A nanobody against a YceI-like protein

The surface that the binder covered was a patch of beta strands rich in aromatic and aliphatic side chains, bordered by loops bearing charged ones. It belonged to a lipid/polyisoprenoid-binding YceI-like domain-containing protein from Actinomycetes. All structures and outcomes here were computed by a model, and none came from an experiment.

The target sequence: MDLKGEWAIVAHTPKGDFDWKLSMEPDGDSFTGTLDLVESKVALEEGRVEGNRLSWKSTLVVPRKLRFSGNATIEGDEIFGEIRMGAFGVRSFGGRRVATEPAG

The starting nanobody: QVQLQESGGGLVQAGGSLRLSCAASGSISRIYIMGWYRQAPGKQRELVAHSKTDGSTKYADSVKGRFTISRDNAKNTVYLQMNSLKPEDTAVYYCNAEVRFQILGDIHYWGQGTQVTVSS

Co-folded model of the target and the binder:
Amino acid sequence: MDLKGEWAIVAHTPKGDFDWKLSMEPDGDSFTGTLDLVESKVALEEGRVEGNRLSWKSTLVVPRKLRFSGNATIEGDEIFGEIRMGAFGVRSFGGRRVATEPAG
Amino acid sequence: QVQLQESGGGLVQAGGSLRLSCAASGSISRIYIMGWYRQAPGKQRELVAHSKTDGSTKYADSVKGRFTISRDNAKNTVYLQMNSLKPEDTAVYYCNAEVRFQILGDIHYWGQGTQVTVSS
């Protein structure tokens, strides 16, 4: 399973769908990266890889300090998963790897 | 973070007028709604008026026709013109901003409040 790169995802929220980006760099059975929420950008911490499944934790600072968890499944260039935020609920998402092919 | 600073409260006789101001500062680019709430002793905080960025407004029934909310988006400031004041309008008036965040939704920020006292 190849998790490396940038992933364009659509997050489903009570206020509608939003375009976010997930960036990941593997390191053995772990990974680092970022989740770009447009209004803030958070690190992917404690990233773990198990087969085609990923898990991580992040800390939101704006608008509120909130530790949350994420999980995802990768199948080829497709990704889908959830962000779990305790009392603020769950945000599902799906998307695809950003193409890196040269122009032309 | 959004910070809200109210001004313009005070003591006024029944039938009089006051103009409240509230300036927003900080991370203000996503303020969706600004408005005013009030809380009288022994009562719950209630909406007085709010203004959305598209210019639409909403008023509590008890203040319609007497209070006017206006908004200066360039200054991120909202105003409440209060005319024909009654003793029942006596309360602490709180500025409120709703900020739209994609991950957590709409979040309310509050000022510290300004006292309005209407004497009979």

Numbering ran sequentially along each chain, not by an antibody scheme. Swapped residues always belong to the binder, with positions 27 to 32 in CDR1 and 98 to 107 in CDR3. Each mutant was built on the best design so far, the reference, and compared with it.

1. We began with Phe101→Tyr, Gln102→Pro and Ile103→Leu. Phe101 lay against the target's Glu39, Val62 and Pro63; Gln102 touched Phe18 and hydrogen-bonded to Trp20 and Glu39; Ile103 sat among Trp20, Leu37, Leu60, Phe68 and Met85. The predicted effect was negative. No reliable pose emerged to explain it, and the starting design remained the reference.

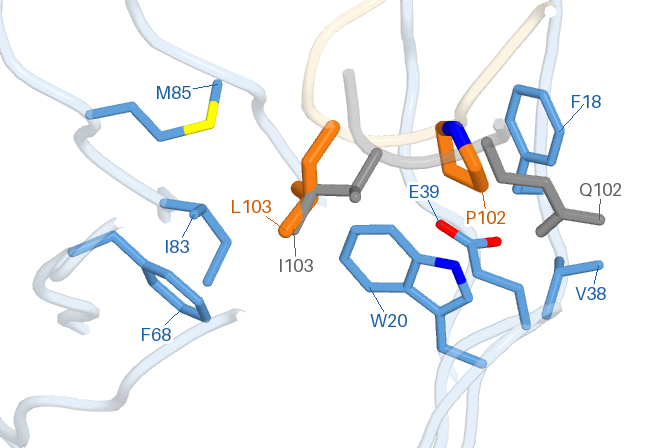
Ile103→Leu and Gln102→Pro near target Phe18, Trp20 and Phe68, with old side chains gray, new ones orange and target residues blue. Here and below, any dashes link polar atoms that lie close in one sampled model; only those that persist from model to model count as bonds in the text.

2. This mutant paired Arg100→Tyr with Gln102→Pro. Arg100 stood close to the target's Lys15, also positive, while Gln102 bonded to Trp20 and Glu39. Predicted affinity increased, and both swaps were carried forward. Tyr100 hydrogen-bonded to Thr13 and rested against Thr13, Lys15 and Phe18. Pro102 gave up the glutamine's bonds, but touched Phe18 and Trp20 and made a backbone hydrogen bond to Arg91. Relief of charge repulsion plausibly helped, though the swaps were not separated here.

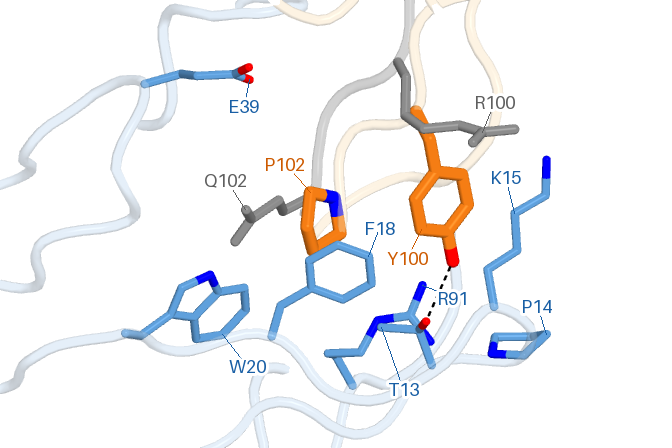
Gln102→Pro and Arg100→Tyr beside target Thr13, Lys15, Phe18 and Trp20.

3. Next came Arg30→Glu and Gly105→Trp. Arg30 grazed the target's Phe18, Val38 and Glu39, and Gly105 only brushed Arg91. The mutant scored far below the reference and could not be placed with confidence. An acid near Glu39 might have been repelled, or tryptophan might have been too bulky for a glycine's place.

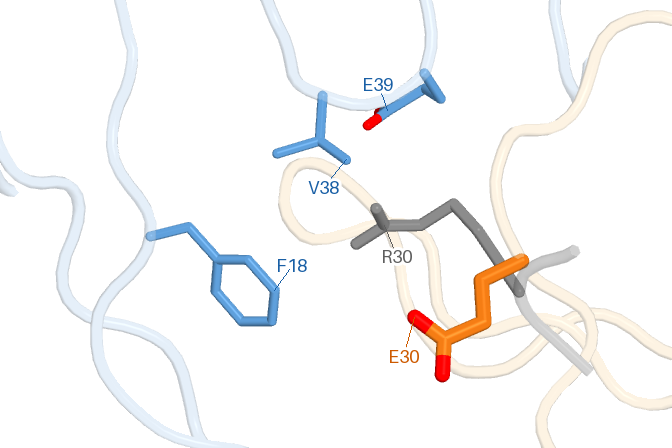
Arg30→Glu near target Phe18, Val38 and Glu39.

4. Tyr100→Phe, Phe101→Tyr and Pro102→Tyr changed three neighbors, which respectively bonded to the target's Thr13, leaned on Glu39, Val62 and Pro63, and touched Phe18 and Trp20. By the model, this mutant was much less likely to bind, and its pose was uncertain. Phenylalanine lacks the hydroxyl available to Thr13, and a large ring at 102 may have crowded the loop.

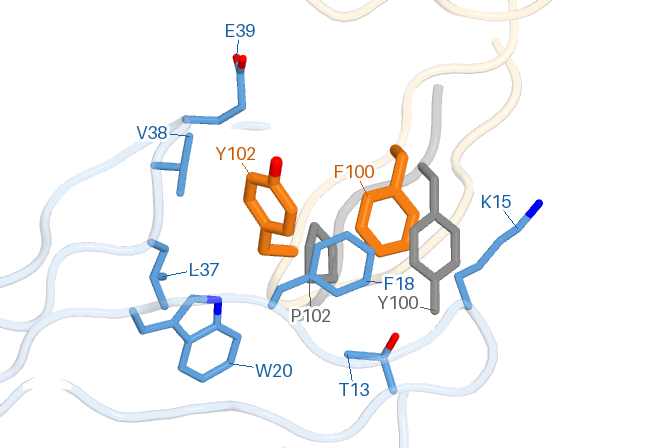
Pro102→Tyr and Tyr100→Phe with target Thr13, Lys15, Phe18 and Trp20.

5. We then had Phe101→Gly, Pro102→Ile and Gly105→Arg. The phenylalanine covered the target's Val62 and Pro63, the proline met Phe18 and Trp20, and the glycine lay just within reach of Arg91. The modelled interaction got much weaker, with no dependable pose. Lost ring packing, a looser backbone and a positive charge near Arg91 were all possible causes.

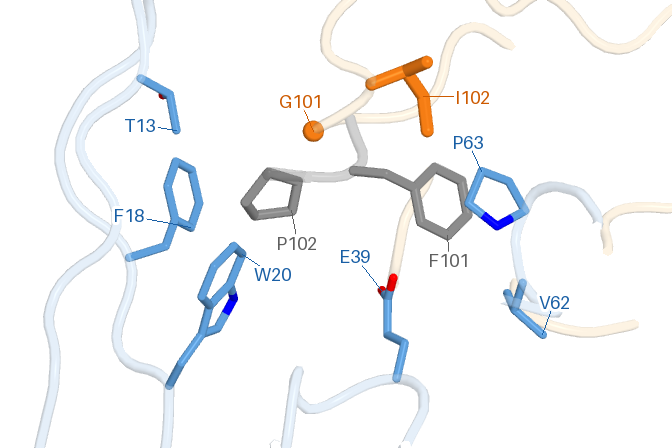
Pro102→Ile and Phe101→Gly, laid onto the reference's pose, near target Phe18, Trp20, Val62 and Pro63.

6. Tyr100→Glu came with Ile103→Leu. The tyrosine lay across the target's Thr13, Lys15 and Phe18, and the isoleucine occupied the hydrophobic pocket around Trp20, Phe68 and Ile83. Predicted affinity decreased, and the model settled on no clear arrangement. Glutamate could in principle pair with Lys15, but perhaps could not replace the ring's packing.

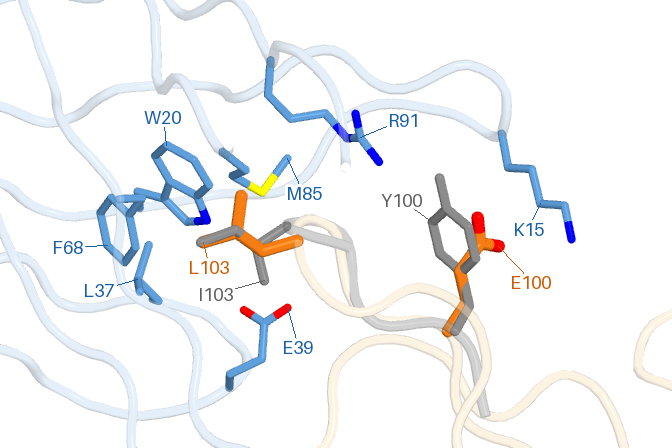
Ile103→Leu and Tyr100→Glu with target Lys15, Trp20, Phe68 and Met85.

7. Tyr100→Leu and Asp106→Pro altered two residues touching the target's Lys15, the first by packing and the second through a salt bridge. The predicted effect was strongly negative. No trustworthy pose was found, but these side chains could supply neither the hydrogen bond to Thr13 nor the charge pair, and either loss might have mattered.

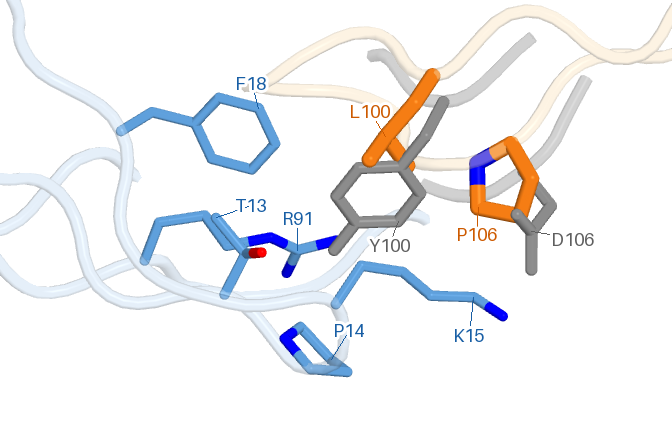
Tyr100→Leu and Asp106→Pro near target Thr13, Lys15 and Phe18.

8. Here the swaps were Pro102→Ile and Ile103→Tyr. Pro102 rested on the target's Phe18 and Trp20, and Ile103 reached into the adjoining pocket. This mutant scored well below the reference, without a convincing pose. A large ring with a polar tip may have suited that greasy pocket poorly, although losing the proline could also have contributed.

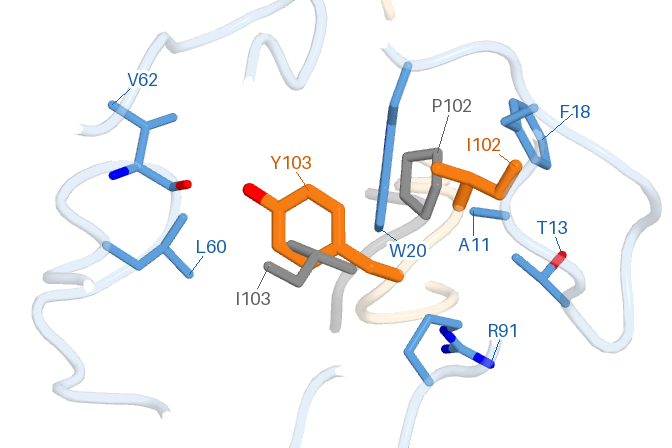
Ile103→Tyr and Pro102→Ile, laid onto the reference's pose, near target Phe18, Trp20 and Leu60.

9. Phe101→Tyr and Ile103→Leu were now made together. Phe101 touched the target's Glu39, Val62 and Pro63, and Ile103 touched Trp20, Leu37, Leu60, Phe68, Ile83 and Met85. The modelled interaction got stronger, making this the new reference. Tyr101 kept Glu39 and Pro63, Leu103 kept Trp20, Phe68, Ile83 and Met85, and the binder's Glu98 gained a salt bridge to Lys15. The swapped residues touched less, so the benefit may have come from the loop settling differently. This design differed from mutant 1 only in having tyrosine instead of arginine at 100, pointing to the importance of that position.

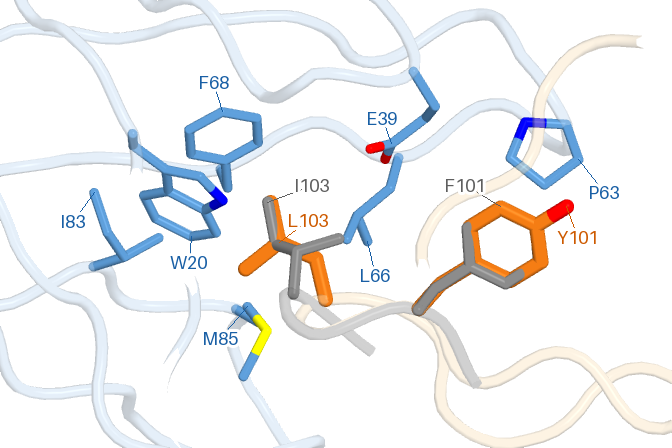
Ile103→Leu and Phe101→Tyr with target Trp20, Glu39, Pro63 and Phe68.

10. Ser27→Tyr accompanied Tyr101→Phe. Ser27 lay on the target's Val62, and Tyr101 on Glu39 and Pro63. The result was less likely to bind, by the model, and was set aside. Tyr27 met Glu39 instead, while Phe101 kept the tyrosine's partners. The binder's Glu98 lost its salt bridge and Leu103 left Ile83, suggesting a shift that either swap could have caused.

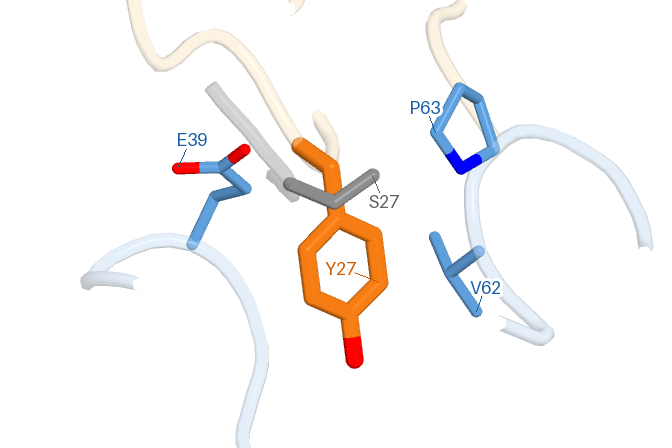
Ser27→Tyr near target Glu39, Val62 and Pro63.

11. Tyr101→Trp and Ile107→Val changed residues resting on the target's Glu39 and Pro63, and on Arg64, respectively. Predicted affinity decreased sharply. Trp101 lay on Val62 and Pro63, away from Glu39, and Val107 hardly reached Pro63. New hydrogen bonds from CDR1 to Glu39 did not compensate. The larger ring may have displaced the loop, or the shorter valine may have covered too little.

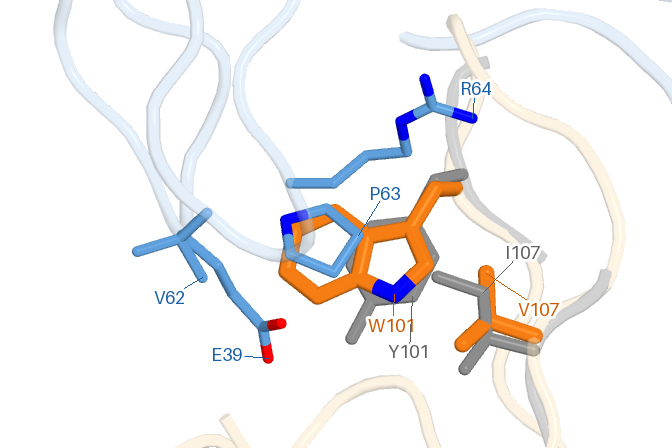
Tyr101→Trp and Ile107→Val beside target Glu39, Val62, Pro63 and Arg64.

12. This mutant carried Ile28→Asn, Arg30→Val and Ile107→Gln. Ile28 skimmed the target's Glu39, Arg30 lay on Phe18 and hydrogen-bonded to the Asp17 backbone, and Ile107 touched Arg64. The predicted effect was negative. Asn28 only grazed Val38, Val30 made no lasting contact, and Gln107 met Pro63. Losing the arginine's reach, along with the salt bridge from the binder's Glu98, probably outweighed some extra packing by Leu103 and Leu104.

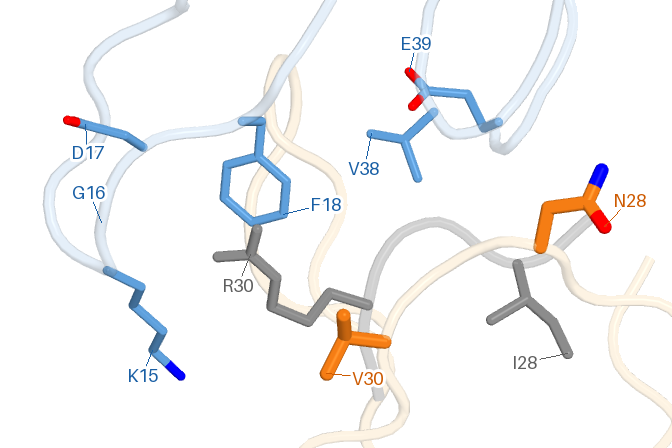
Arg30→Val and Ile28→Asn near target Asp17, Phe18, Val38 and Glu39.

13. Tyr32→Asp, Val99→Ile and Ile107→Tyr came next. Tyr32 scarcely touched the target's Lys15, Val99 had no stable partner, and Ile107 lay on Arg64. The mutant scored above the reference and replaced it. Asp32 formed a salt bridge with Lys15, Tyr107 rested on Pro63, and Ile99 stayed clear of the target. The binder's Leu103 and Leu104 also gained Leu60 and Phe88, respectively. The new charge pair was an appealing explanation, but no swap was tested alone.

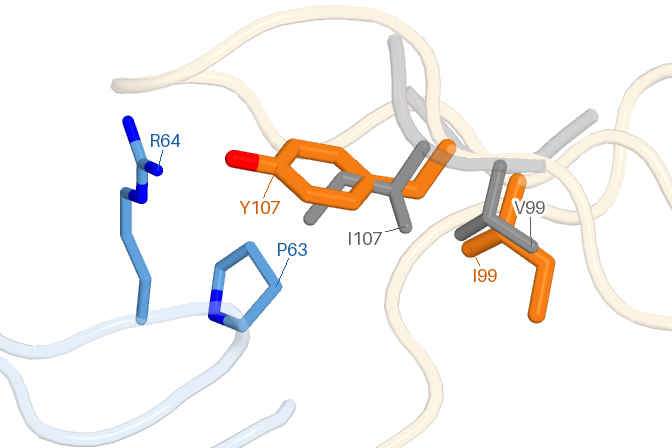
Ile107→Tyr and Val99→Ile, with target Pro63 and Arg64.

14. We then saw Tyr100→Gln with Leu104→Tyr. Tyr100 spanned the target's Thr13, Lys15 and Phe18, while Leu104 nestled among Leu60, Pro63, Arg64, Leu66 and Phe88. The modelled interaction became far weaker. Gln100 retained only Lys15, Tyr104 lost Leu60 and Leu66, and the binder's Asp32 lost its salt bridge. Both positions seemed to fit less closely, so the cost could not be assigned to one.

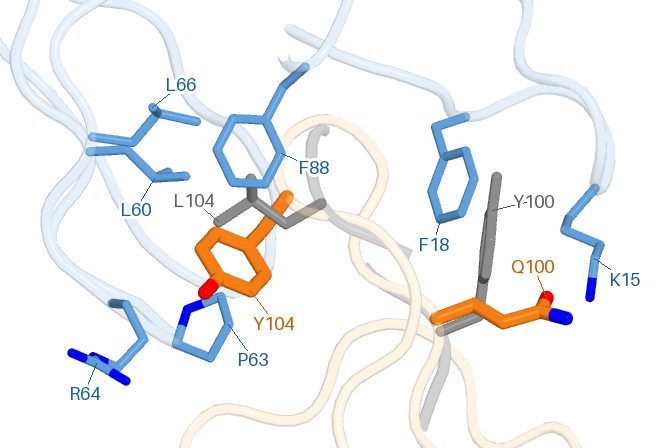
Leu104→Tyr and Tyr100→Gln with target Lys15, Phe18, Leu60 and Leu66.

15. Pro102→Gln, Leu104→Thr and Tyr107→His replaced residues touching, in turn, the target's Phe18 and Trp20, the patch around Leu60 and Leu66, and Pro63. Predicted affinity decreased. Gln102 made hydrogen bonds to Trp20, Leu37, Glu39 and Arg91, and His107 kept Pro63, but Thr104 held only Arg64 and Phe88. The polar bonds apparently did not repay the lost hydrophobic packing or the proline's rigidity.

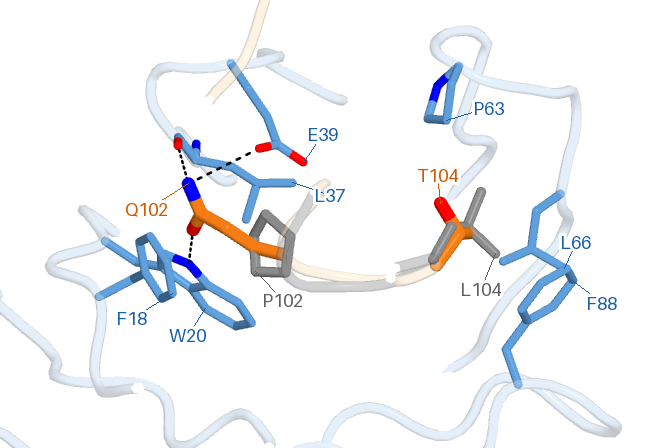
Pro102→Gln and Leu104→Thr near target Trp20, Glu39, Leu66 and Phe88.

16. Ser29→Asn was paired with Leu103→Phe. Ser29 touched the target's Glu39, and Leu103 touched Trp20, Leu60, Phe68, Ile83 and Met85. By the model, binding became much less likely. Asn29 added Phe18 and Val38, while Phe103 traded Leu60 and Phe68 for Arg91, and the binder's Leu104 left Leu66. As with tyrosine earlier, the pocket seemed to accommodate a ring poorly, though Asn29 may have shared the cost.

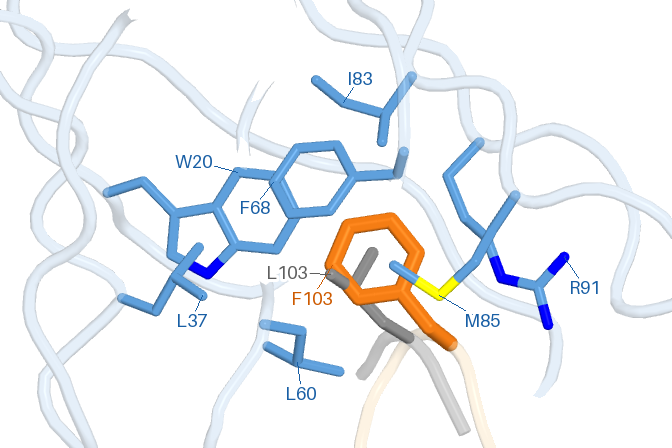
Leu103→Phe among target Trp20, Leu60, Phe68, Ile83 and Arg91.

The best design overall was mutant 13, which carried Tyr32→Asp, Val99→Ile, Arg100→Tyr, Phe101→Tyr, Gln102→Pro, Ile103→Leu and Ile107→Tyr. It scored far above the starting nanobody, with a moderately confident predicted interface.

Its sequence: QVQLQESGGGLVQAGGSLRLSCAASGSISRIDIMGWYRQAPGKQRELVAHSKTDGSTKYADSVKGRFTISRDNAKNTVYLQMNSLKPEDTAVYYCNAEIYYPLLGDYHYWGQGTQVTVSS

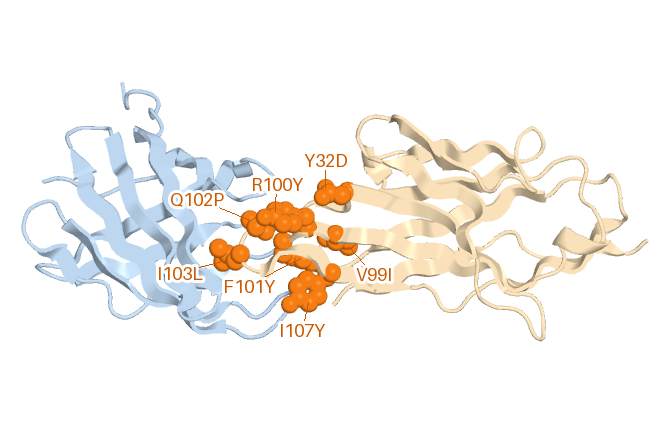
The whole final complex, with the target pale blue, the binder pale orange and side chains that differ from the start as orange spheres.

So what did this target want? The predictions favored an interface carried by binder positions 100 to 104. They favored tyrosine at 100, packing on the target's Lys15 and Phe18 and bonding to Thr13; tyrosine at 101 over Glu39 and Pro63; and proline at 102 against Phe18 and Trp20. Medium aliphatic side chains suited the core, with leucine at 103 in the pocket of Trp20, Phe68, Ile83 and Met85, and leucine at 104 beside Leu60, Leu66 and Phe88. At the rim, the favored design offered Asp32 and Asp106 to the target's Lys15, Arg30 to Phe18 and the nearby backbone, and Tyr107 to Pro63.

Because every mutant combined swaps, the warnings were tentative. The predictions argued against a positive charge at 100 or any other replacement tried for its tyrosine, against glycine or tryptophan at 101, aromatic rings at 102 to 104 and bulk at 105, and against trading hydrophobic packing for extra hydrogen bonds.